# Reading a minibinder's interface with a DUF6393 family protein

The target is a DUF6393 family protein from Gammaproteobacteria.

Target sequence: MRYLVVALIVMGSGFQHVLATDLSAMLDEVHSSRKPVGFEQVDVSDVVARYFPLNTRKAVIVQAFTLSETSKIIEDTPDTLVVRDKRGQAILEPDASSVVMIFTFNKNSTLGQVHAVRLKSQ

Starting minibinder: LDHLPPDTRTRVRRIIVEILLASYKLGEEIYKYLRKQGASPKTLRRVRRANKILFIINQAILDQL

Co-folded model of the target and the binder:
Amino acid sequence: MRYLVVALIVMGSGFQHVLATDLSAMLDEVHSSRKPVGFEQVDVSDVVARYFPLNTRKAVIVQAFTLSETSKIIEDTPDTLVVRDKRGQAILEPDASSVVMIFTFNKNSTLGQVHAVRLKSQ
Amino acid sequence: LDHLPPDTRTRVRRIIVEILLASYKLGEEIYKYLRKQGASPKTLRRVRRANKILFIINQAILDQL
């Protein structure tokens, strides 16, 4: 009994560390994409989909963003998760960056669609 | 927003995000239209520079959600 609980805790801790590392890499990549000009919405959906493939369980995605210090979950409903991640302060920094990620889920709570855009902040 | 029922808050947040993204799309279409109509590069730069405050406001709205 004790070894099973310890194994679950160790495996759980390793899983969370891997998720946080992968999410940080994804966020670095979306914020390093082509800088939007004017009102352009730079589509970064392909980057996000590489880190969260279709049919990924919603709970995995929510857990990953809950661990992120720069991400804010704007909407969390059974069929939709909207997350915004920002780097820098829009009023203070010319190279501040903002990404809005919209995840749409199937009825079985698996990822059906990703739409993610980088927006001009200043 | 905190004084609203939870279901209403979620609906309002969704609508605000949708309106904000639609406004970016509309602004891009207006810029493309002006370029196609032969607006000078100087005019197009002035349009983009004047929008800086709008972008800051849009990010502040997202900060509040």

Every structure and binding effect described here is a computational prediction rather than a measurement.

## Round 1: E28G

True or false: relative to the starting design, E28G would favor binding. True, by prediction. On the binder's first helix, E28 lies against the target's F39 and E40, whereas glycine only grazes F39. Removing an acid from beside another acid may relieve repulsion.

Elsewhere, binder residues L21, Y24 and K25 gain contacts with target residues V117, E40 and Q41, respectively, while the second helix gives up contacts with the target's G38 and Q122. This variant becomes the baseline, the design we build on and compare against.

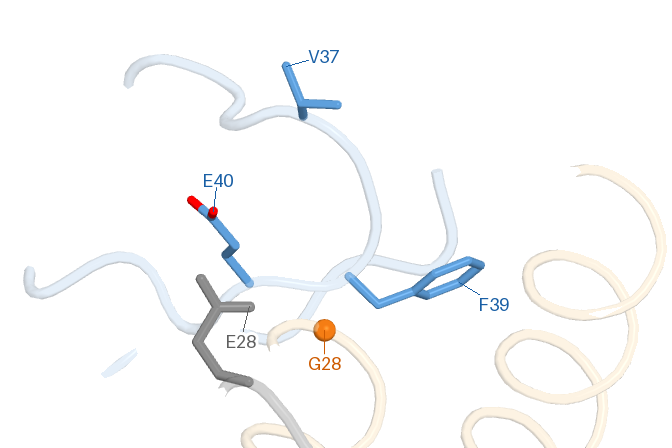
E28G beside target residues V37, F39 and E40, with the old side chain in gray, the new residue in orange and the target's residues in blue. These views use one predicted model apiece and draw its polar contacts as dashes; the discussion ignores those that don't recur across predictions.

## Round 2: L65W

Does L65W weaken or strengthen the association with the target? It weakens it greatly in the prediction. L65, the binder's last residue, sits in a loop, touching the target's I74 and making a backbone hydrogen bond to its K72. The tryptophan variant cannot be placed reliably on the target, so we can only infer that the broad double ring fits poorly where leucine sits. We keep L65.

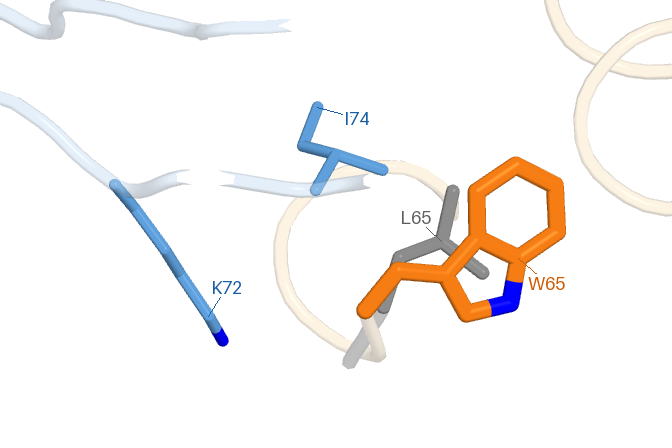
L65W with target residues K72 and I74.

## Round 3: F55R/Q59S

Should we worry about what F55R/Q59S does to binding? Yes, binding is predicted to worsen. Both positions are on the binder's second helix. F55 nestles among the target's A90, A96, L119, K120 and S121, while Q59 hydrogen-bonds to the target's R84 and S98.

The new contacts are uncertain. Arginine puts charge where a nonpolar ring was, and serine may be too short for glutamine's bonds, so either could be responsible. Neither is kept.

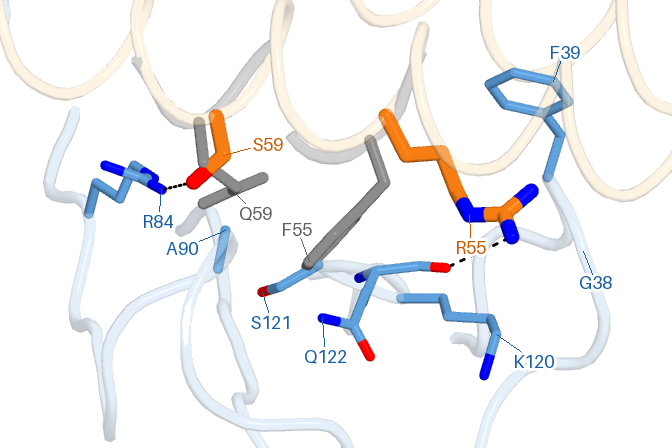
F55R/Q59S among target residues including F39, R84, A90, K120 and S121.

## Round 4: L65Q

True or false: L65Q would favor binding over the baseline. False; it is expected to disfavor binding strongly, and no dependable bound arrangement emerges. Glutamine is near leucine in size, but its polar amide is a poor partner for the target's I74. Taken with tryptophan, this suggests that the binder's end needs both moderate size and nonpolar character. Leucine stays.

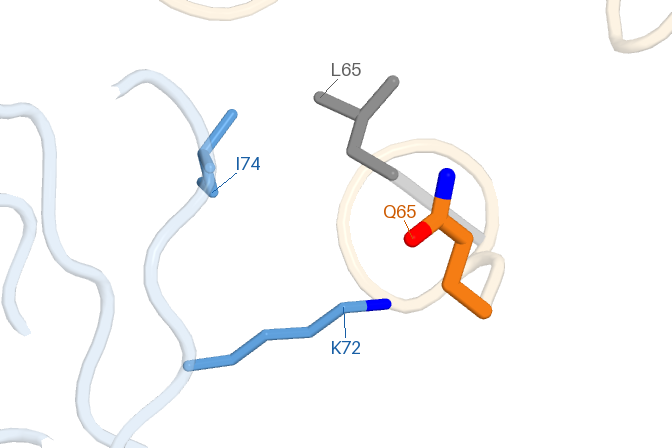
L65Q laid onto the baseline's pose, beside target residues K72 and I74.

## Round 5: K52Y

Does K52Y tighten or loosen the association? The computed association loosens. In the baseline, K52 on the binder's second helix rests against the target's S121. Tyrosine replaces a flexible, charged chain with a stiff ring, which may be harder to accommodate beside this target loop. With the variant's placement uncertain, the contacts cannot settle the cause, and we retain lysine.

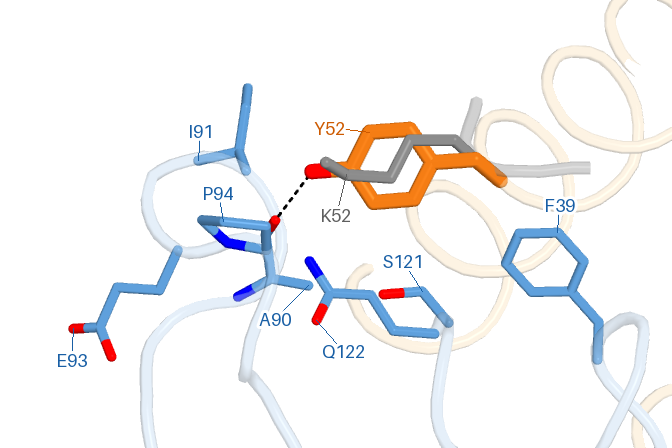
K52Y with nearby target residues, including A90, I91, S121 and Q122.

## Round 6: R35V/Q59I

Is R35V/Q59I any cause for concern? Yes, predicted binding is far worse. R35 on the binder's first helix only brushes the target's V37, whereas Q59 hydrogen-bonds to the target's R84 and S98. An isoleucine side chain cannot make those bonds, which makes it the likelier culprit. But the mutations come together and yield no trustworthy complex, so that remains an inference. The baseline stands.

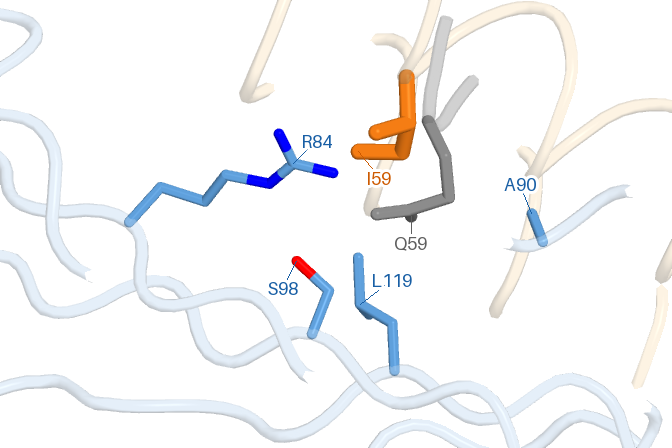
Q59I laid onto the baseline's pose, with target residues R84, A90, S98 and L119.

## Round 7: K32R/I56L

True or false: K32R/I56L would improve on the baseline's binding. False; modelled binding falls sharply, with no clear docking position. K32 on the binder's first helix forms a salt bridge with the target's E40, and I56 on the second meets the target's A90 and I91.

Arginine keeps the charge and leucine keeps the nonpolar character, so shape may be the problem: a broader charged tip, a shifted branch point, or both. We discard the pair.

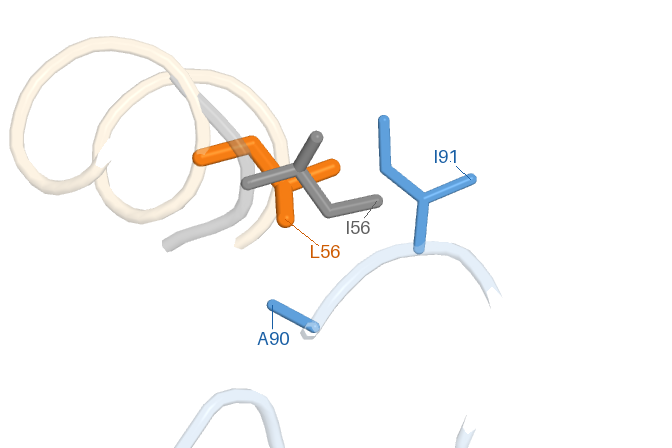
I56L beside target residues A90 and I91.

## Round 8: R35M/Q59K

Does R35M/Q59K strengthen or weaken the association? It is predicted to weaken it, and the new contacts are unresolved. The binder's R35 has only its faint touch on the target's V37 to lose. Lysine at 59, however, cannot accept a hydrogen bond as glutamine can, and it would bring positive charge near the target's R84. That is a plausible cause, though the pair does not isolate it. Neither mutation carries forward.

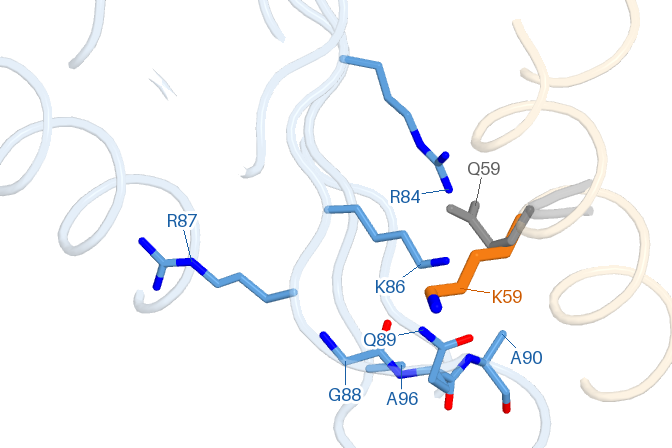
Q59K laid onto the baseline's pose, near target residues including R84, K86 and A90.

## Round 9: F55T

Need we worry about F55T? Yes, binding is expected to suffer. Here the binder's F55 changes alone, so the effect belongs to this position. Small, polar threonine probably cannot span the target surface from A90 and A96 across to L119, K120 and S121 as the ring does, although there is no reliable structure to confirm it. Phenylalanine remains.

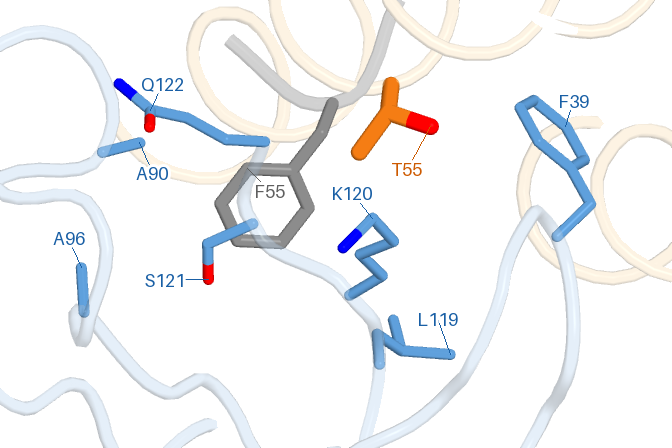
F55T among target residues including A90, A96, L119, K120 and S121.

## Round 10: Q59V/L62F

True or false: Q59V/L62F would favor binding. False; the prediction is much worse than for the baseline. Both binder positions face the target's R84 from the second helix, Q59 hydrogen-bonding to it and L62 leaning against it. Valine removes the polar group, and phenylalanine may crowd the arginine. The variant finds no well-defined placement, and we drop both mutations without knowing which costs more.

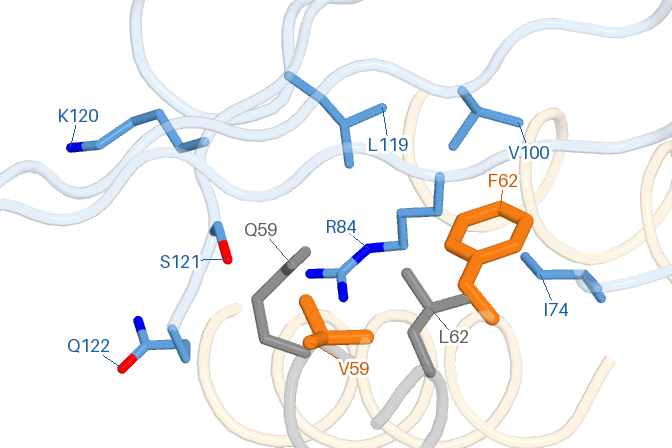
Q59V/L62F with target residues including R84, V100 and L119.

## Round 11: N51W/F55G

Does N51W/F55G weaken or strengthen the binder's hold? It weakens the predicted hold. On the second helix, W51 contacts the target's F39, just as asparagine does. G55 gives up the ring's broad contact and merely skims the target's F39 and S121.

The binder's K52 gains contact with the target's Q122, but the first helix loses contacts with the target's E40 and Q41, including K32's salt bridge. A ring one turn away apparently cannot stand in for F55. The baseline is unchanged.

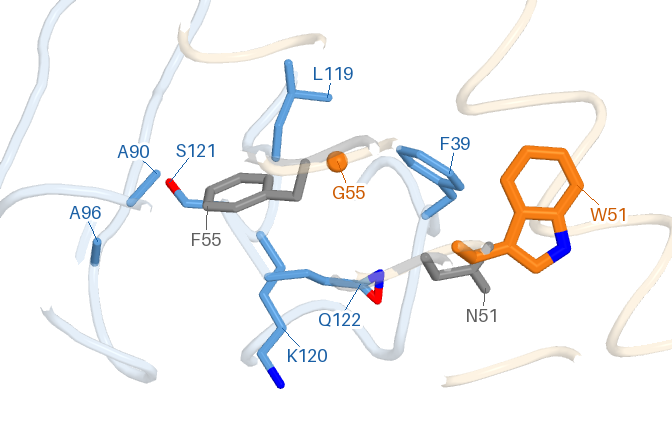
N51W/F55G with target residues including F39, A90, L119 and S121.

## Round 12: R14E

Should R14E make us uneasy? Yes, computed binding drops steeply. R14 on the binder's first helix lies along the target's E75 and forms a salt bridge with it. The variant's bound position is uncertain, but reversing the charge would plausibly turn that attraction into repulsion. We keep arginine.

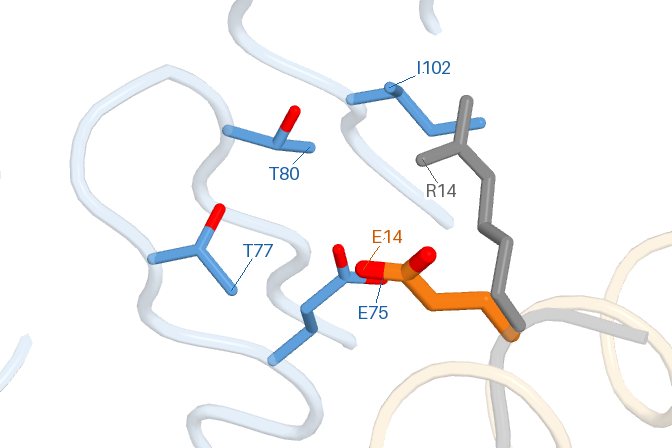
R14E laid onto the baseline's pose, with target residues E75, T77, T80 and I102.

## Round 13: L20V/K32F

True or false: relative to the baseline, L20V/K32F would favor binding. True, as modelled. On the binder's first helix, L20 has no steady target contact, and valine just reaches the target's L119. F32 gives up lysine's salt bridge to the target's E40 but still touches that residue, and now also covers the neighboring V37 and G38.

The binder's K25 loses contact with the target's Q41, and D63 loses a backbone hydrogen bond to the target's K72. Wider packing on the target loop may outweigh these losses, though valine could contribute too. Both mutations join E28G in the baseline.

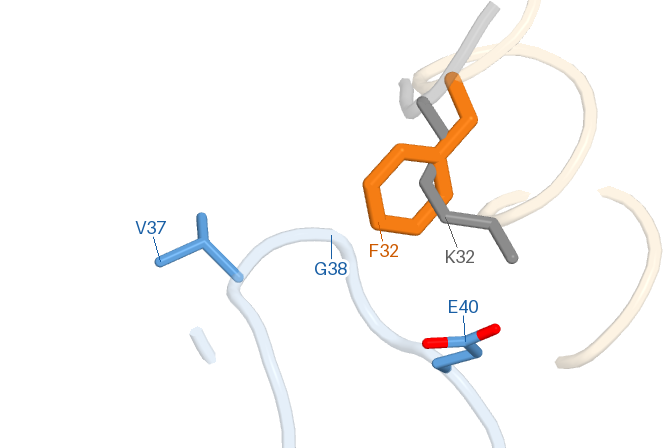
K32F beside target residues V37, G38 and E40.

## Round 14: G28V/L62Y

Does G28V/L62Y strengthen or weaken the association? The prediction is a large weakening, with no convincing bound arrangement. The binder's G28 lies just within reach of the target's G38 and F39, where branched valine may lack room. Tyrosine replaces the binder's L62 against the target's R84, and like the earlier phenylalanine it may be too bulky. Either mutation could explain the result, and neither is adopted.

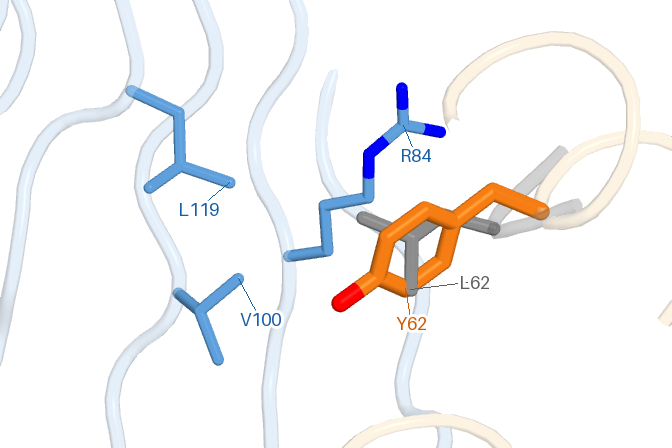
L62Y laid onto the baseline's pose, with target residues R84, V100 and L119.

## Round 15: Y24D

Should we worry about what Y24D does to binding? No, it is predicted to enhance binding greatly. Y24 on the binder's first helix contacts the target's F39, Q41 and L119 and hydrogen-bonds to the backbone of its K120. Aspartate lets go of F39 and K120, keeps L119, and forms a hydrogen bond to Q41.

Meanwhile, the binder's Y31 gains contact with the target's F39. Perhaps a short hydrogen-bond acceptor suits Q41's amide and lets this target loop settle against the helix. Y24D enters the baseline.

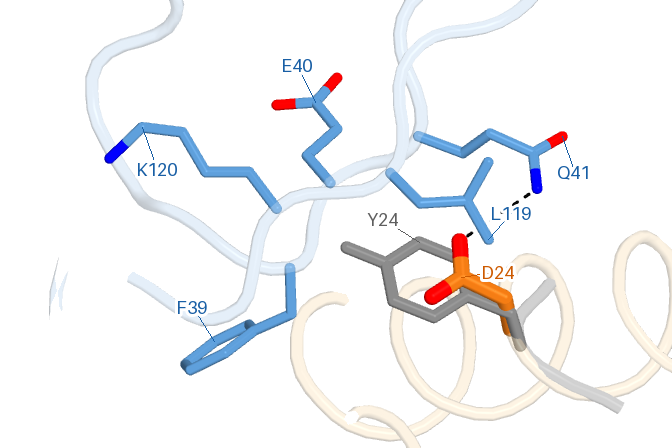
Y24D with target residues F39, E40, Q41, L119 and K120.

## Round 16: R13K

True or false: R13K would favor binding. False; predicted binding is about the same. At this position on the binder's first helix, arginine and lysine both rest on the target's I74. The contact probably uses the hydrocarbon stretch that both offer, more than the charged tip. With no clear gain, R13 stays.

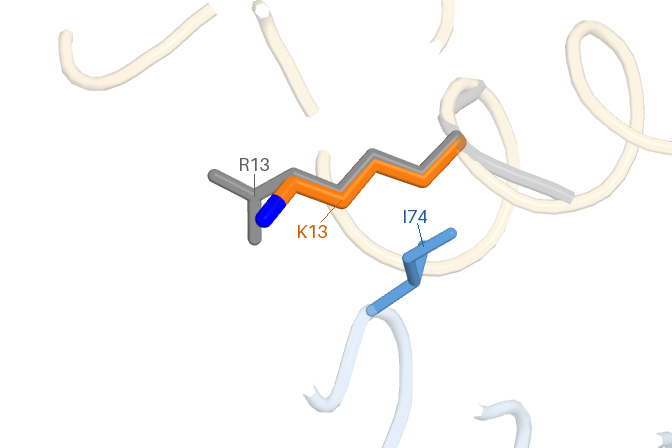
R13K beside target residue I74.

## Round 17: F55L

Does F55L weaken or strengthen the association? It weakens the computed association severely. Leucine still meets the target's K120 and S121 but loses A90, A96 and L119, and the binder's L21 also parts from L119. Being nonpolar is apparently not enough here: the ring's reach and flat face seem to matter, consistent with the other replacements of F55. We keep phenylalanine.

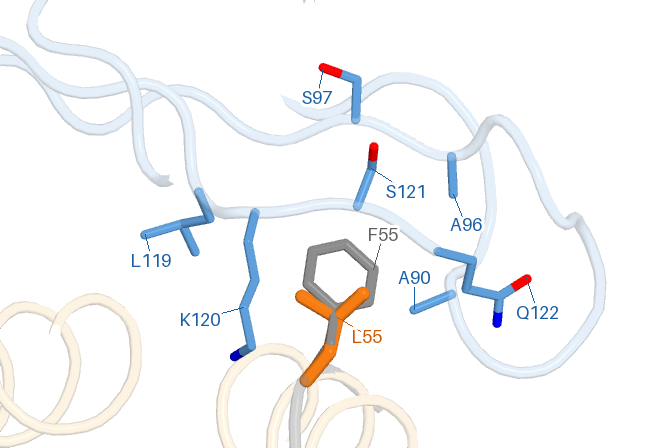
F55L among target residues including A90, A96, L119, K120 and S121.

## What does this target want from a binder?

The best design overall carries L20V/Y24D/E28G/K32F. Its predicted binding is far better than the starting design's, and its interface is modelled with confidence.

Final sequence: LDHLPPDTRTRVRRIIVEIVLASDKLGGEIYFYLRKQGASPKTLRRVRRANKILFIINQAILDQL

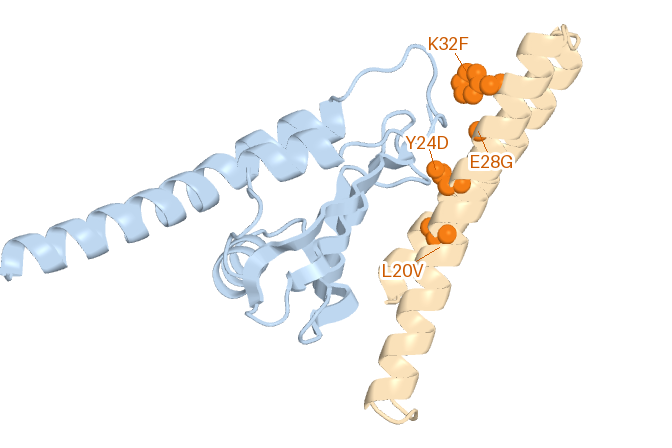
The whole final complex, with the target in pale blue, the binder in pale orange and the side chains changed by L20V/Y24D/E28G/K32F as orange spheres.

On the binder's second helix, the predictions favor phenylalanine at 55, spanning the target's A90, A96 and L119 through S121. They also favor keeping Q59 for hydrogen bonds to the target's R84 and S98, and I56 and L62 for packing, although these three change only in paired mutations. The binder's D63, never varied, forms salt bridges with the target's R84 and K86.

Along the target strand bearing I74 and E75, the predictions favor a positive charge at binder position 14 and leucine at 65, while 13 takes arginine or lysine. Facing the target loop from V37 to Q41, they favor a short hydrogen-bond acceptor at 24, glycine at 28, and phenylalanine at 32 together with valine at 20.

The predictions argue against an acid at 14, tyrosine at 52, loss of the ring at 55, and a bulky or polar side chain at 65. More tentatively, they discourage valine at 28, giving up the amide at 59, and an aromatic ring at 62.